# Antibody substitutions against an HMA domain-containing protein

The starting design is an antibody Fv that sits across the strands of an HMA domain-containing protein and reaches onto a helix and both ends of the chain. Every structure and binding outcome here comes from computer prediction, with nothing measured at the bench.

Target sequence: MSIKANYIVTGMTCGHCEASVKEEVGEVAGVTAVEVDRANDAMTVISDESVDPAAVIAAVEEAGYEARPAGA

Starting design: VH: QVQLVQSGAEVKKPGASVKVSCRASGYDFTYHSVSWVRQAPGQGLEWMGWINAAVDMADYSQKLQGRVTMTTDTSTNTVYMELRTLQSDDTAVYYCARGFGVWQREDDDTYFDVWGQGTTVTVSS VL: DVVMTQSPLSLPVTLGQPASISCRSSQSLEHKLFDTQLNWFQQGPGQSPRRLIYKVSNRDSGVPDRFSGSGSGTDFTLKISRVEAEDVGVYYCMQATVRGPTFGGGTKVEIK

Modelled complex:
Amino acid sequence: MSIKANYIVTGMTCGHCEASVKEEVGEVAGVTAVEVDRANDAMTVISDESVDPAAVIAAVEEAGYEARPAGA
Amino acid sequence: QVQLVQSGAEVKKPGASVKVSCRASGYDFTYHSVSWVRQAPGQGLEWMGWINAAVDMADYSQKLQGRVTMTTDTSTNTVYMELRTLQSDDTAVYYCARGFGVWQREDDDTYFDVWGQGTTVTVSS
Amino acid sequence: DVVMTQSPLSLPVTLGQPASISCRSSQSLEHKLFDTQLNWFQQGPGQSPRRLIYKVSNRDSGVPDRFSGSGSGTDFTLKISRVEAEDVGVYYCMQATVRGPTFGGGTKVEIK
């Protein structure tokens, strides 16, 4: 059964930002899919087991942007 | 089994601060945010902010930004909400509530599913 | 901020009859990636709120099946198919799809 986690990702001001975020976050252990919507500052991370949110946030920072958990 | 237990009622004078505690049990507190919601006498519910220990982040309502601070103590599974520079219109019942887990199963939604019993804060001159 | 408007503010009902509460948001709660986070809560006198419905239409464990939620976009409804004495209280909708959560103003259900 899949698990998903929603994040707000800010700073994605370019056309390539979604691809960069998908690439970096997709490399986090356990992540099976990443969906990004730059227009709404949104990202959904899909996995088979729980993934450390700090690792996801760090991956977004590596891509050059900022992330926080959505819907707190 | 899942439970949020809050500290007792407080009476304060204008200009003072109040710090309300909310102790979680029956689940892994670090994987869920906690929100605070207040309710003035005879009024509706007003969200104040949330804190998420797993990512060491907090966010506050625009109305209360600058006057409220939320902290956690993971050794006691406790969240604290401090509201400063109290005024009479801060008189309310203050609730803590469990928020989203940092990840969600399709069949397990925790968003505001468990509430504390409420803490009455009275601000009187 | 997303403003949630409930109607009616007061809803006197006869035992055994249906009740319907409307909740409207100032902007669409539809989101490309995120589930619509529209919840309903019940609060009895002197009590903490209790979640009834989450994500528009899902009943919490222990909530009777006479409660149902529906809606999309900006328009959402809580229905009680047959009101019982224990259903008295104030009902609140809440959105958490867009930025921090915002509550509706409440609907007081009472038996007439």
């Amino acid at each position: 059964m899949s698990i998903k986690a929603n994040y707000i990702v800010t700073g994605m001001t370019c056309g390539h930002c979604e691809a960069s975020v998908k690439e970096e976050v997709g490399e986090v252990a356990g992540v099976t899919a990443v969906e990004v919507d730059r227009a709404n500052d949104a990202m959904t991370v899909i996995s088979d087991e729980s993934v450390d949110p700090a690792a996801v946030i760090a991956a977004v920072e590596e891509a050059g942007y900022e992330a926080r958990p959505a819907g707190a | 089994q899942v439970q949020l237990v809050q500290s007792g009622a407080e009476v304060k004078k204008p200009g003072a601060s109040v710090k309300v505690s909310c102790r979680a049990s029956g689940y892994d507190f670090t994987y869920h945010s906690v929100s605070w919601v207040r309710q003035a006498p005879g009024q509706g519910l007003e969200w104040m902010g949330w804190i998420n220990a797993a990512v060491d982040m907090a966010d506050y309502s625009q109305k209360l930004q600058g006057r409220v601070t939320m902290t956690t103590d993971t050794s006691t599974n406790t969240v604290y909400m401090e509201l400063r520079t109290l005024q009479s219109d801060d008189t309310a019942v203050y609730y803590c509530a469990r928020g989203f887990g940092v990840w969600q199963r399709e069949d397990d939604d925790t968003y505001f599913d468990v509430w504390g019993q409420g803490t009455t804060v009275t601000v009187s001159s | 901020d997303v403003v949630m408007t409930q109607s009616p503010l007061s809803l006197p009902v006869t035992l055994g009859q249906p009740a319907s509460i409307s909740c409207r948001s100032s902007q669409s709660l539809e989101h490309k990636l995120f589930d619509t986070q529209l919840n309903w809560f019940q609060q009895g006198p002197g009590q903490s709120p209790r979640r009834l419905i989450y994500k528009v239409s899902n009943r919490d464990s222990g909530v009777p099946d006479r409660f149902s939620g529906s809606g999309s976009g900006t328009d959402f409804t809580l229905k009680i198919s047959r009101v019982e004495a224990e259903d008295v209280g104030v009902y609140y909708c809440m959105q958490a799809t867009v930025r921090g959560p915002t509550f509706g103003g409440g609907t007081k259900v009472e038996i007439k």

Residues are numbered sequentially along each chain, not by an antibody scheme. The light-chain CDR-L1 loop covers target strand residues including N6, I8, E35 and A42. Heavy-chain CDR-H2 meets target P53, I57, R68 and P69, while CDR-H3 touches target I3 to A5, S50, V51 and the C-terminal tail.

Each trial is compared with the baseline, the best design up to that point.

## 1. Light-chain L33->R

Light-chain L33, in CDR-L1, rests against target E35, V36, D37, A42 and M43. Does L33->R hurt predicted binding?

Yes, predicted binding is far worse, and the baseline stays. The variant cannot be placed reliably on the target, so its contacts are unknown. Despite the nearby acidic residues, a long, charged side chain probably fits poorly where the compact leucine sits.

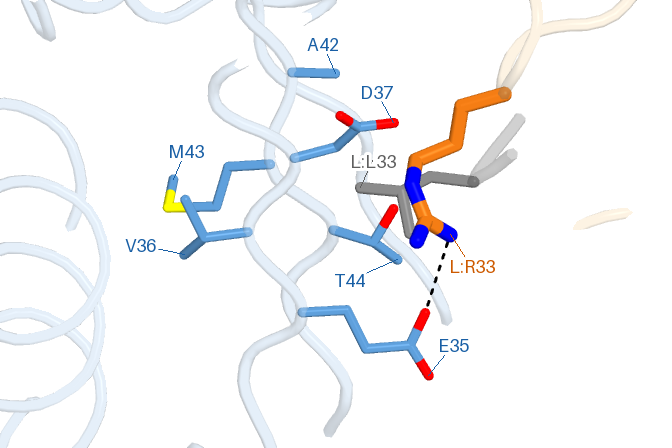
Light-chain L33->R with target E35, V36, D37, A42 and M43; close-ups show the old side chain in gray, the new one in orange and target residues in blue. Each close-up shows one of several predicted models, with close polar atoms joined by dashes; the description keeps to bonds found in a majority of the models.

## 2. Heavy-chain M57->W

Heavy-chain M57, in CDR-H2, touches target I57 and R68. Would one expect M57->W to bind less well than the baseline?

No, comparable binding is expected, and methionine stays. Tryptophan keeps R68 but loses target I57. Heavy-chain Y31 and F100 gain target P53 and P69 respectively, while contact with target A72 passes from heavy-chain W50 and Y111 to light-chain Q37. The gains and losses may simply cancel.

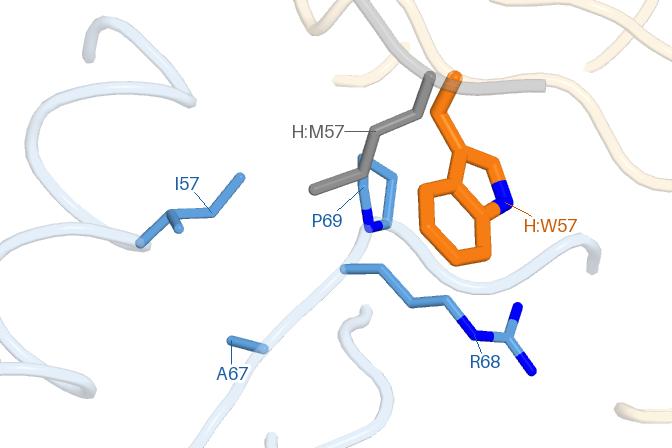
Heavy-chain M57->W with target I57, A67, R68 and P69.

## 3. Light-chain L33->M

Light-chain L33 spans target E35 to D37 as well as A42 and M43. Does L33->M sacrifice predicted binding strength?

Yes, predicted strength falls, so leucine stays. Methionine retains E35 to D37 but misses A42 and M43. Neighbouring light-chain F34 also loses target I8 and A70, which light-chain V98 picks up. Since methionine is nonpolar too, leucine's branched shape seems to matter as well as its lack of charge.

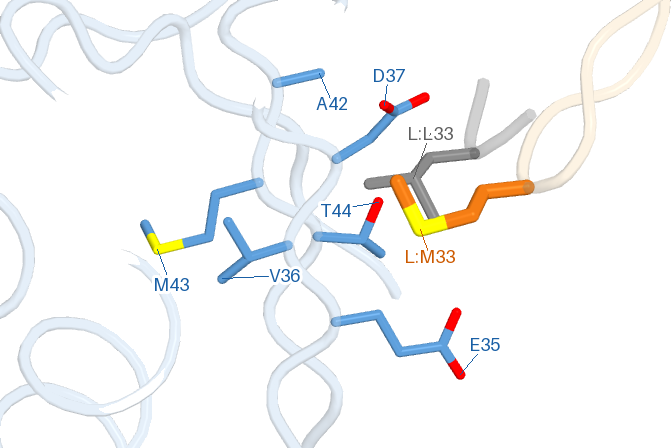
Light-chain L33->M with target E35, V36, D37, A42 and M43.

## 4. Heavy-chain W50->V

Heavy-chain W50, in CDR-H2, lies against the target's last residue, A72. Suppose a colleague expects W50->V to bind more poorly. Do the predictions bear that out?

No, computed binding is about the same, and the baseline is unchanged. Valine still reaches A72, which suggests that this small contact does not need a large ring.

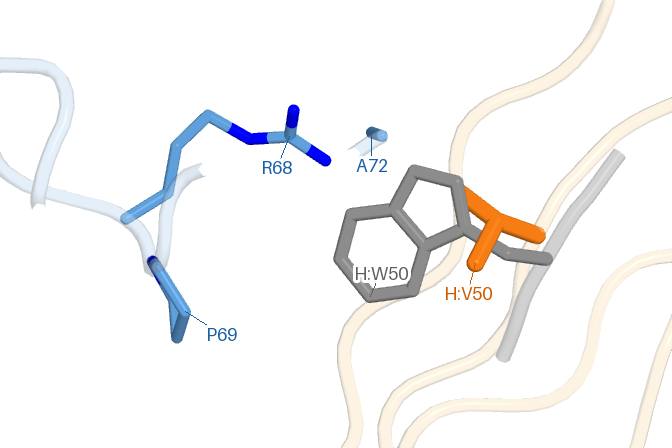
Heavy-chain W50->V with target R68, P69 and A72.

## 5. Heavy-chain W103->Q

Heavy-chain W103, in CDR-H3, sits among target I3, A5, S50 and V51. Does W103->Q raise, lower or preserve modelled binding?

It raises predicted binding, and the variant becomes the baseline. Glutamine keeps those contacts and adds hydrogen bonds to S50 and the backbone of V51. Elsewhere, heavy-chain F100 gains target P69 and heavy-chain R105 hydrogen-bonds to the target M1 backbone, though heavy-chain D59 loses its salt bridge to target R68.

This site mixes nonpolar side chains with polar groups. Glutamine probably suits both, laying its carbon stem against the former while its amide pairs with the latter.

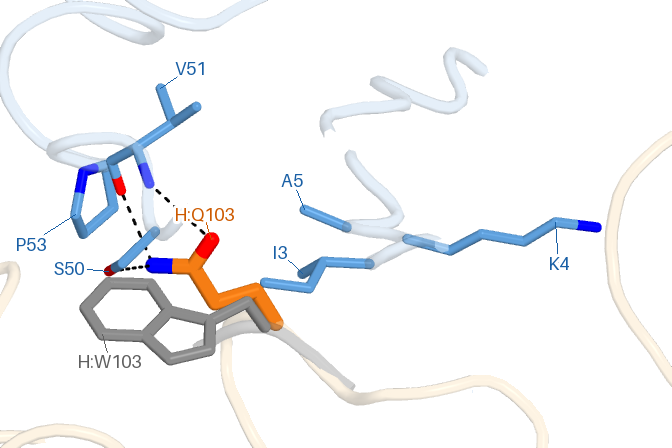
Heavy-chain W103->Q with target I3, A5, S50 and V51.

## 6. Heavy-chain S33->T

Heavy-chain S33, in CDR-H1, hydrogen-bonds to the target A72 backbone in the starting design but has no stable target contact in the current baseline. For computed binding, is S33->T one to keep or toss?

Toss it, as predicted binding is far worse. Threonine makes no stable target contact either, so direct contacts do not explain the drop. Heavy-chain F100 loses target P69 and light-chain F34 loses target I8 and A70, despite some gains, including the restored salt bridge to target R68. The extra methyl group may disturb how the binder's loops fit together.

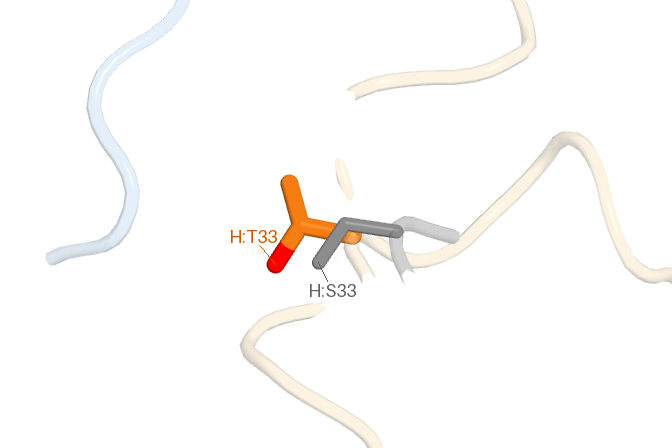
Heavy-chain S33->T, with no target residue near enough to be drawn.

## 7. Light-chain L33->R

In the baseline carrying heavy-chain Q103, light-chain L33 still covers target E35 to D37, A42 and M43. Does L33->R hurt predicted binding in this setting?

Yes, predicted binding is again far worse, and leucine stays. Arginine forms a salt bridge with E35 and touches target I46 but leaves the rest of the patch. Light-chain K32 loses target D37, and light-chain F34 loses target I8 and A70. The charge pair apparently cannot make up for unseating the loop.

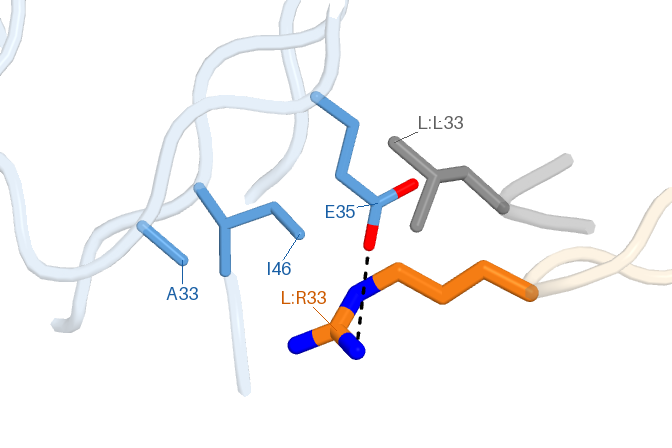
Light-chain L33->R with target A33, E35 and I46, the old binder overlaid on the new pose.

## 8. Heavy-chain F100->Q

Heavy-chain F100, in CDR-H3, lies along target P69, A70 and G71. Is F100->Q predicted to bind less well than the baseline?

No, similar binding is predicted, and phenylalanine stays. The ring's contacts give way to a hydrogen bond between the backbones of Q100 and target A72. That bond may offset the loss, although it does not involve the glutamine side chain.

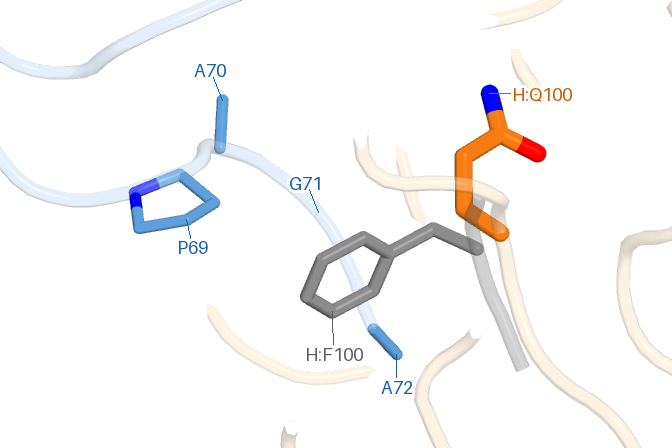
Heavy-chain F100->Q with target P69, A70, G71 and A72.

## 9. Light-chain A96->N

Light-chain A96, in CDR-L3, only grazes target G71 and A72. Does A96->N cost any modelled binding strength?

Yes, modelled strength drops, so alanine stays. Asparagine grazes the same residues, and heavy-chain E106 gains hydrogen bonds to target S2. These contacts do not account for the decline, but a larger polar group may be awkward to accommodate here.

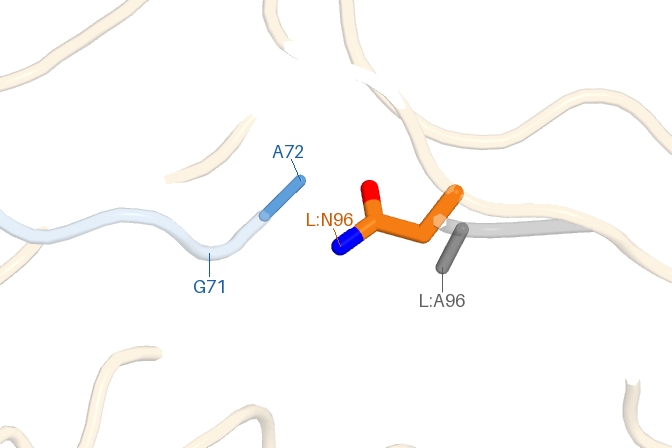
Light-chain A96->N with target G71 and A72.

## 10. Light-chain F34->V

Light-chain F34, in CDR-L1, touches target N6, I8, A42, A70 and A72. A colleague expects F34->V to bind more poorly. Do the predictions agree?

Yes, predicted binding is far poorer, and the baseline stands. Valine leaves that patch and only brushes target K4, E35 and T44. Heavy-chain V55 loses target P53 and heavy-chain F100 loses target P69 and G71, with a few new contacts forming elsewhere. Valine is probably too small to replace a ring that links the target's strands to its tail.

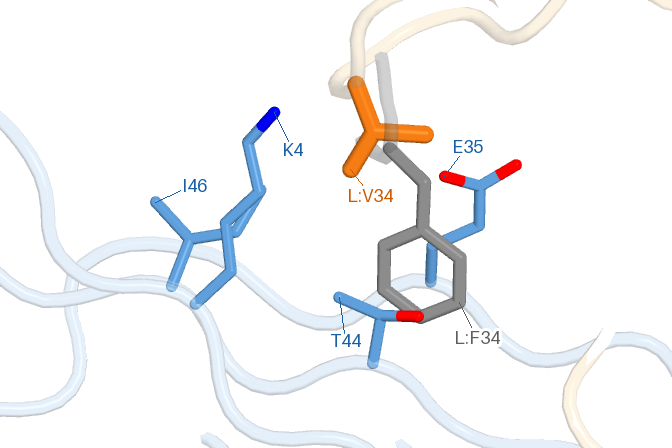
Light-chain F34->V with target K4, E35, T44 and I46, the old binder overlaid on the new pose.

## 11. Heavy-chain A58->Q

Heavy-chain A58, in CDR-H2, hydrogen-bonds through its backbone to target R68. Is computed binding raised, lowered or preserved by A58->Q?

Predicted binding is preserved, and alanine stays. The hydrogen bond persists, and heavy-chain D107 gains contact with target M1. A bond made by the backbone plausibly depends little on the side chain.

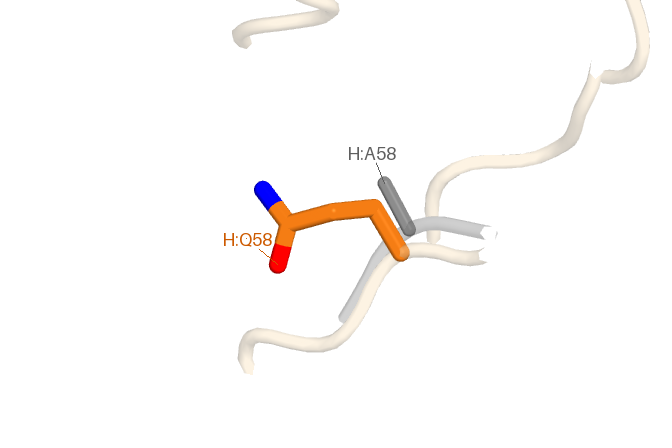
Heavy-chain A58->Q, with no target residue near enough to be drawn.

## 12. Heavy-chain N52->L

Heavy-chain N52, in CDR-H2, makes no lasting contact with the target. Keep or toss N52->L?

Keep it, as predicted binding improves and this variant becomes the baseline. Leucine settles against target P69. A nonpolar side chain likely suits the proline ring better than an amide does, extending the patch already covered by heavy-chain V55 and F100.

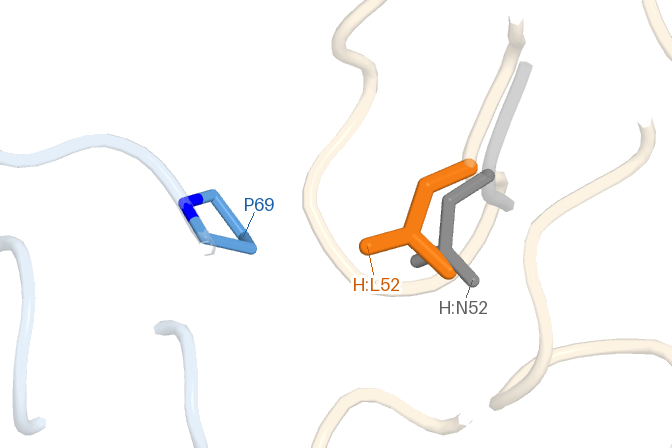
Heavy-chain N52->L with target P69.

## 13. Heavy-chain Y31->W

Heavy-chain Y31, in CDR-H1, leans on P53 in the target's helix. Does Y31->W hurt modelled binding?

No, predicted binding is essentially unchanged, and tyrosine stays. Tryptophan also meets P53, while heavy-chain Q103 hydrogen-bonds to target S50 and heavy-chain D107 reaches target M1. Either aromatic face seems adequate against this proline.

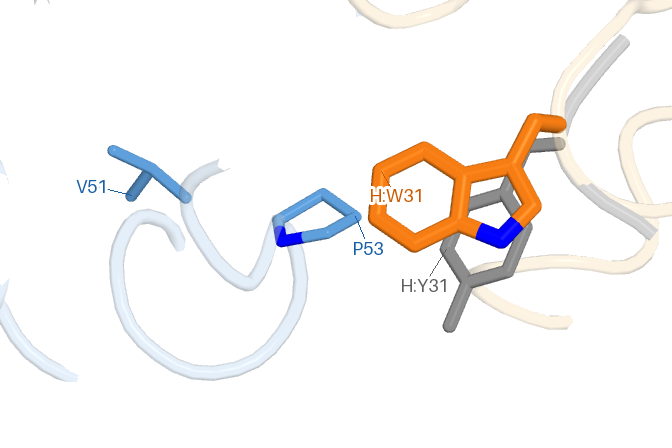
Heavy-chain Y31->W with target V51 and P53.

## 14. Heavy-chain Y111->W

Heavy-chain Y111, in CDR-H3, touches target G71 and A72 and hydrogen-bonds to the A72 backbone. Should one expect Y111->W to bind less well?

No, the expected binding is comparable, so the baseline holds. Tryptophan contacts G71 and hydrogen-bonds to its backbone instead, while heavy-chain R105 loses its hydrogen bond to target M1. The tail appears to accept either ring, each of which can donate a hydrogen bond.

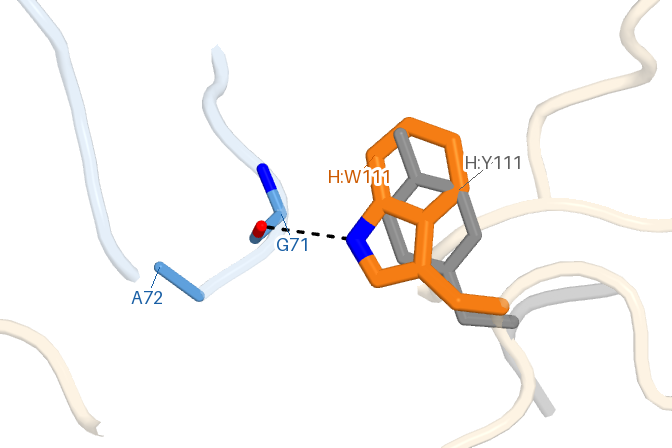
Heavy-chain Y111->W with target G71 and A72.

## 15. Heavy-chain F100->L

In the baseline carrying L52 and Q103, heavy-chain F100 still lines target P69 to G71. Does F100->L give up predicted binding strength?

Yes, computed binding weakens, and phenylalanine stays. Leucine makes only glancing contact with target A72, and heavy-chain Y111 loses target G71, though heavy-chain Q103 gains contact with target V51. Glutamine is tolerated here on the earlier baseline, so a ring is not strictly required. Leucine may fare worse because it offers neither the ring's coverage nor the backbone hydrogen bond seen with glutamine.

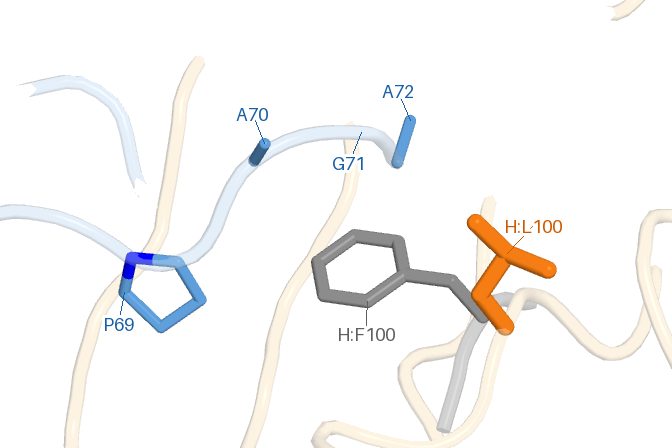
Heavy-chain F100->L with target P69, A70, G71 and A72.

## 16. Light-chain F34->D

Light-chain F34 now rests on target N6, I8, A42 and A70. Is a colleague right to expect poorer predicted binding from F34->D?

Yes, predicted binding is poorer, and the substitution is dropped. Aspartate hydrogen-bonds to N6 but loses the nonpolar contacts. Heavy-chain E106 gains a salt bridge to target K4, and light-chain H31 reaches target A72. As with valine, the likely problem is that a small side chain cannot cover this broad patch.

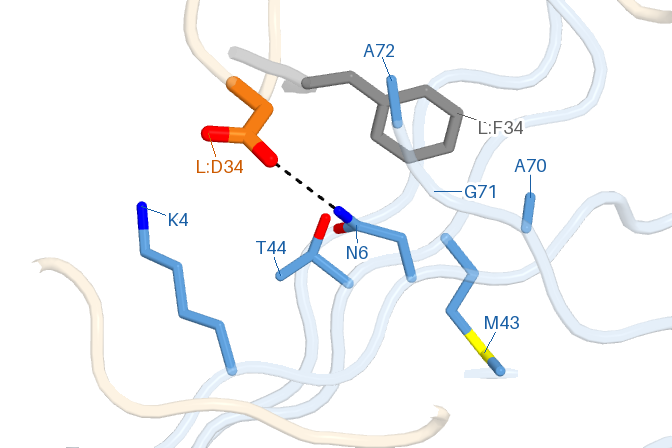
Light-chain F34->D with target K4, N6, T44 and A70 to A72.

## What this target wants from a binder

The best design overall carries heavy-chain W103->Q and N52->L. Its predicted binding is far better than that of the starting design, and its interface is modelled with confidence.

Final design: VH: QVQLVQSGAEVKKPGASVKVSCRASGYDFTYHSVSWVRQAPGQGLEWMGWILAAVDMADYSQKLQGRVTMTTDTSTNTVYMELRTLQSDDTAVYYCARGFGVQQREDDDTYFDVWGQGTTVTVSS VL: DVVMTQSPLSLPVTLGQPASISCRSSQSLEHKLFDTQLNWFQQGPGQSPRRLIYKVSNRDSGVPDRFSGSGSGTDFTLKISRVEAEDVGVYYCMQATVRGPTFGGGTKVEIK

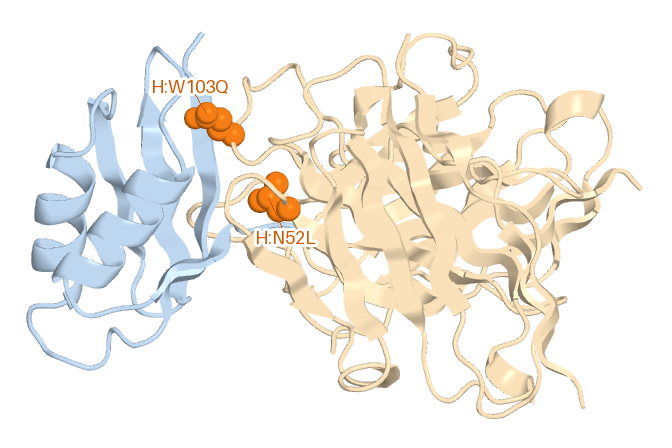
The final complex, with the target in pale blue, the binder in pale orange and the side chains that differ from the start as orange spheres.

On the target's strands, the predictions favor a branched, nonpolar leucine at light-chain 33, covering target E35 to D37, A42 and M43. Beside it they favor phenylalanine at light-chain 34, covering target N6, I8, A42 and A70. In the heavy chain they favor glutamine at 103, which combines contact with target I3 and A5 with hydrogen bonding at the V51 backbone, and nonpolar leucine at 52 against target P69.

Heavy-chain 100 does comparably with phenylalanine or glutamine along the target's tail. Heavy-chain 31, 50, 57, 58 and 111 each tolerate the substitution tried, without a predicted gain.

The predictions argue against arginine or methionine at light-chain 33, valine or aspartate at light-chain 34, and leucine at heavy-chain 100. They also favor keeping heavy-chain S33 and light-chain A96 small, even though these have little direct contact with the target.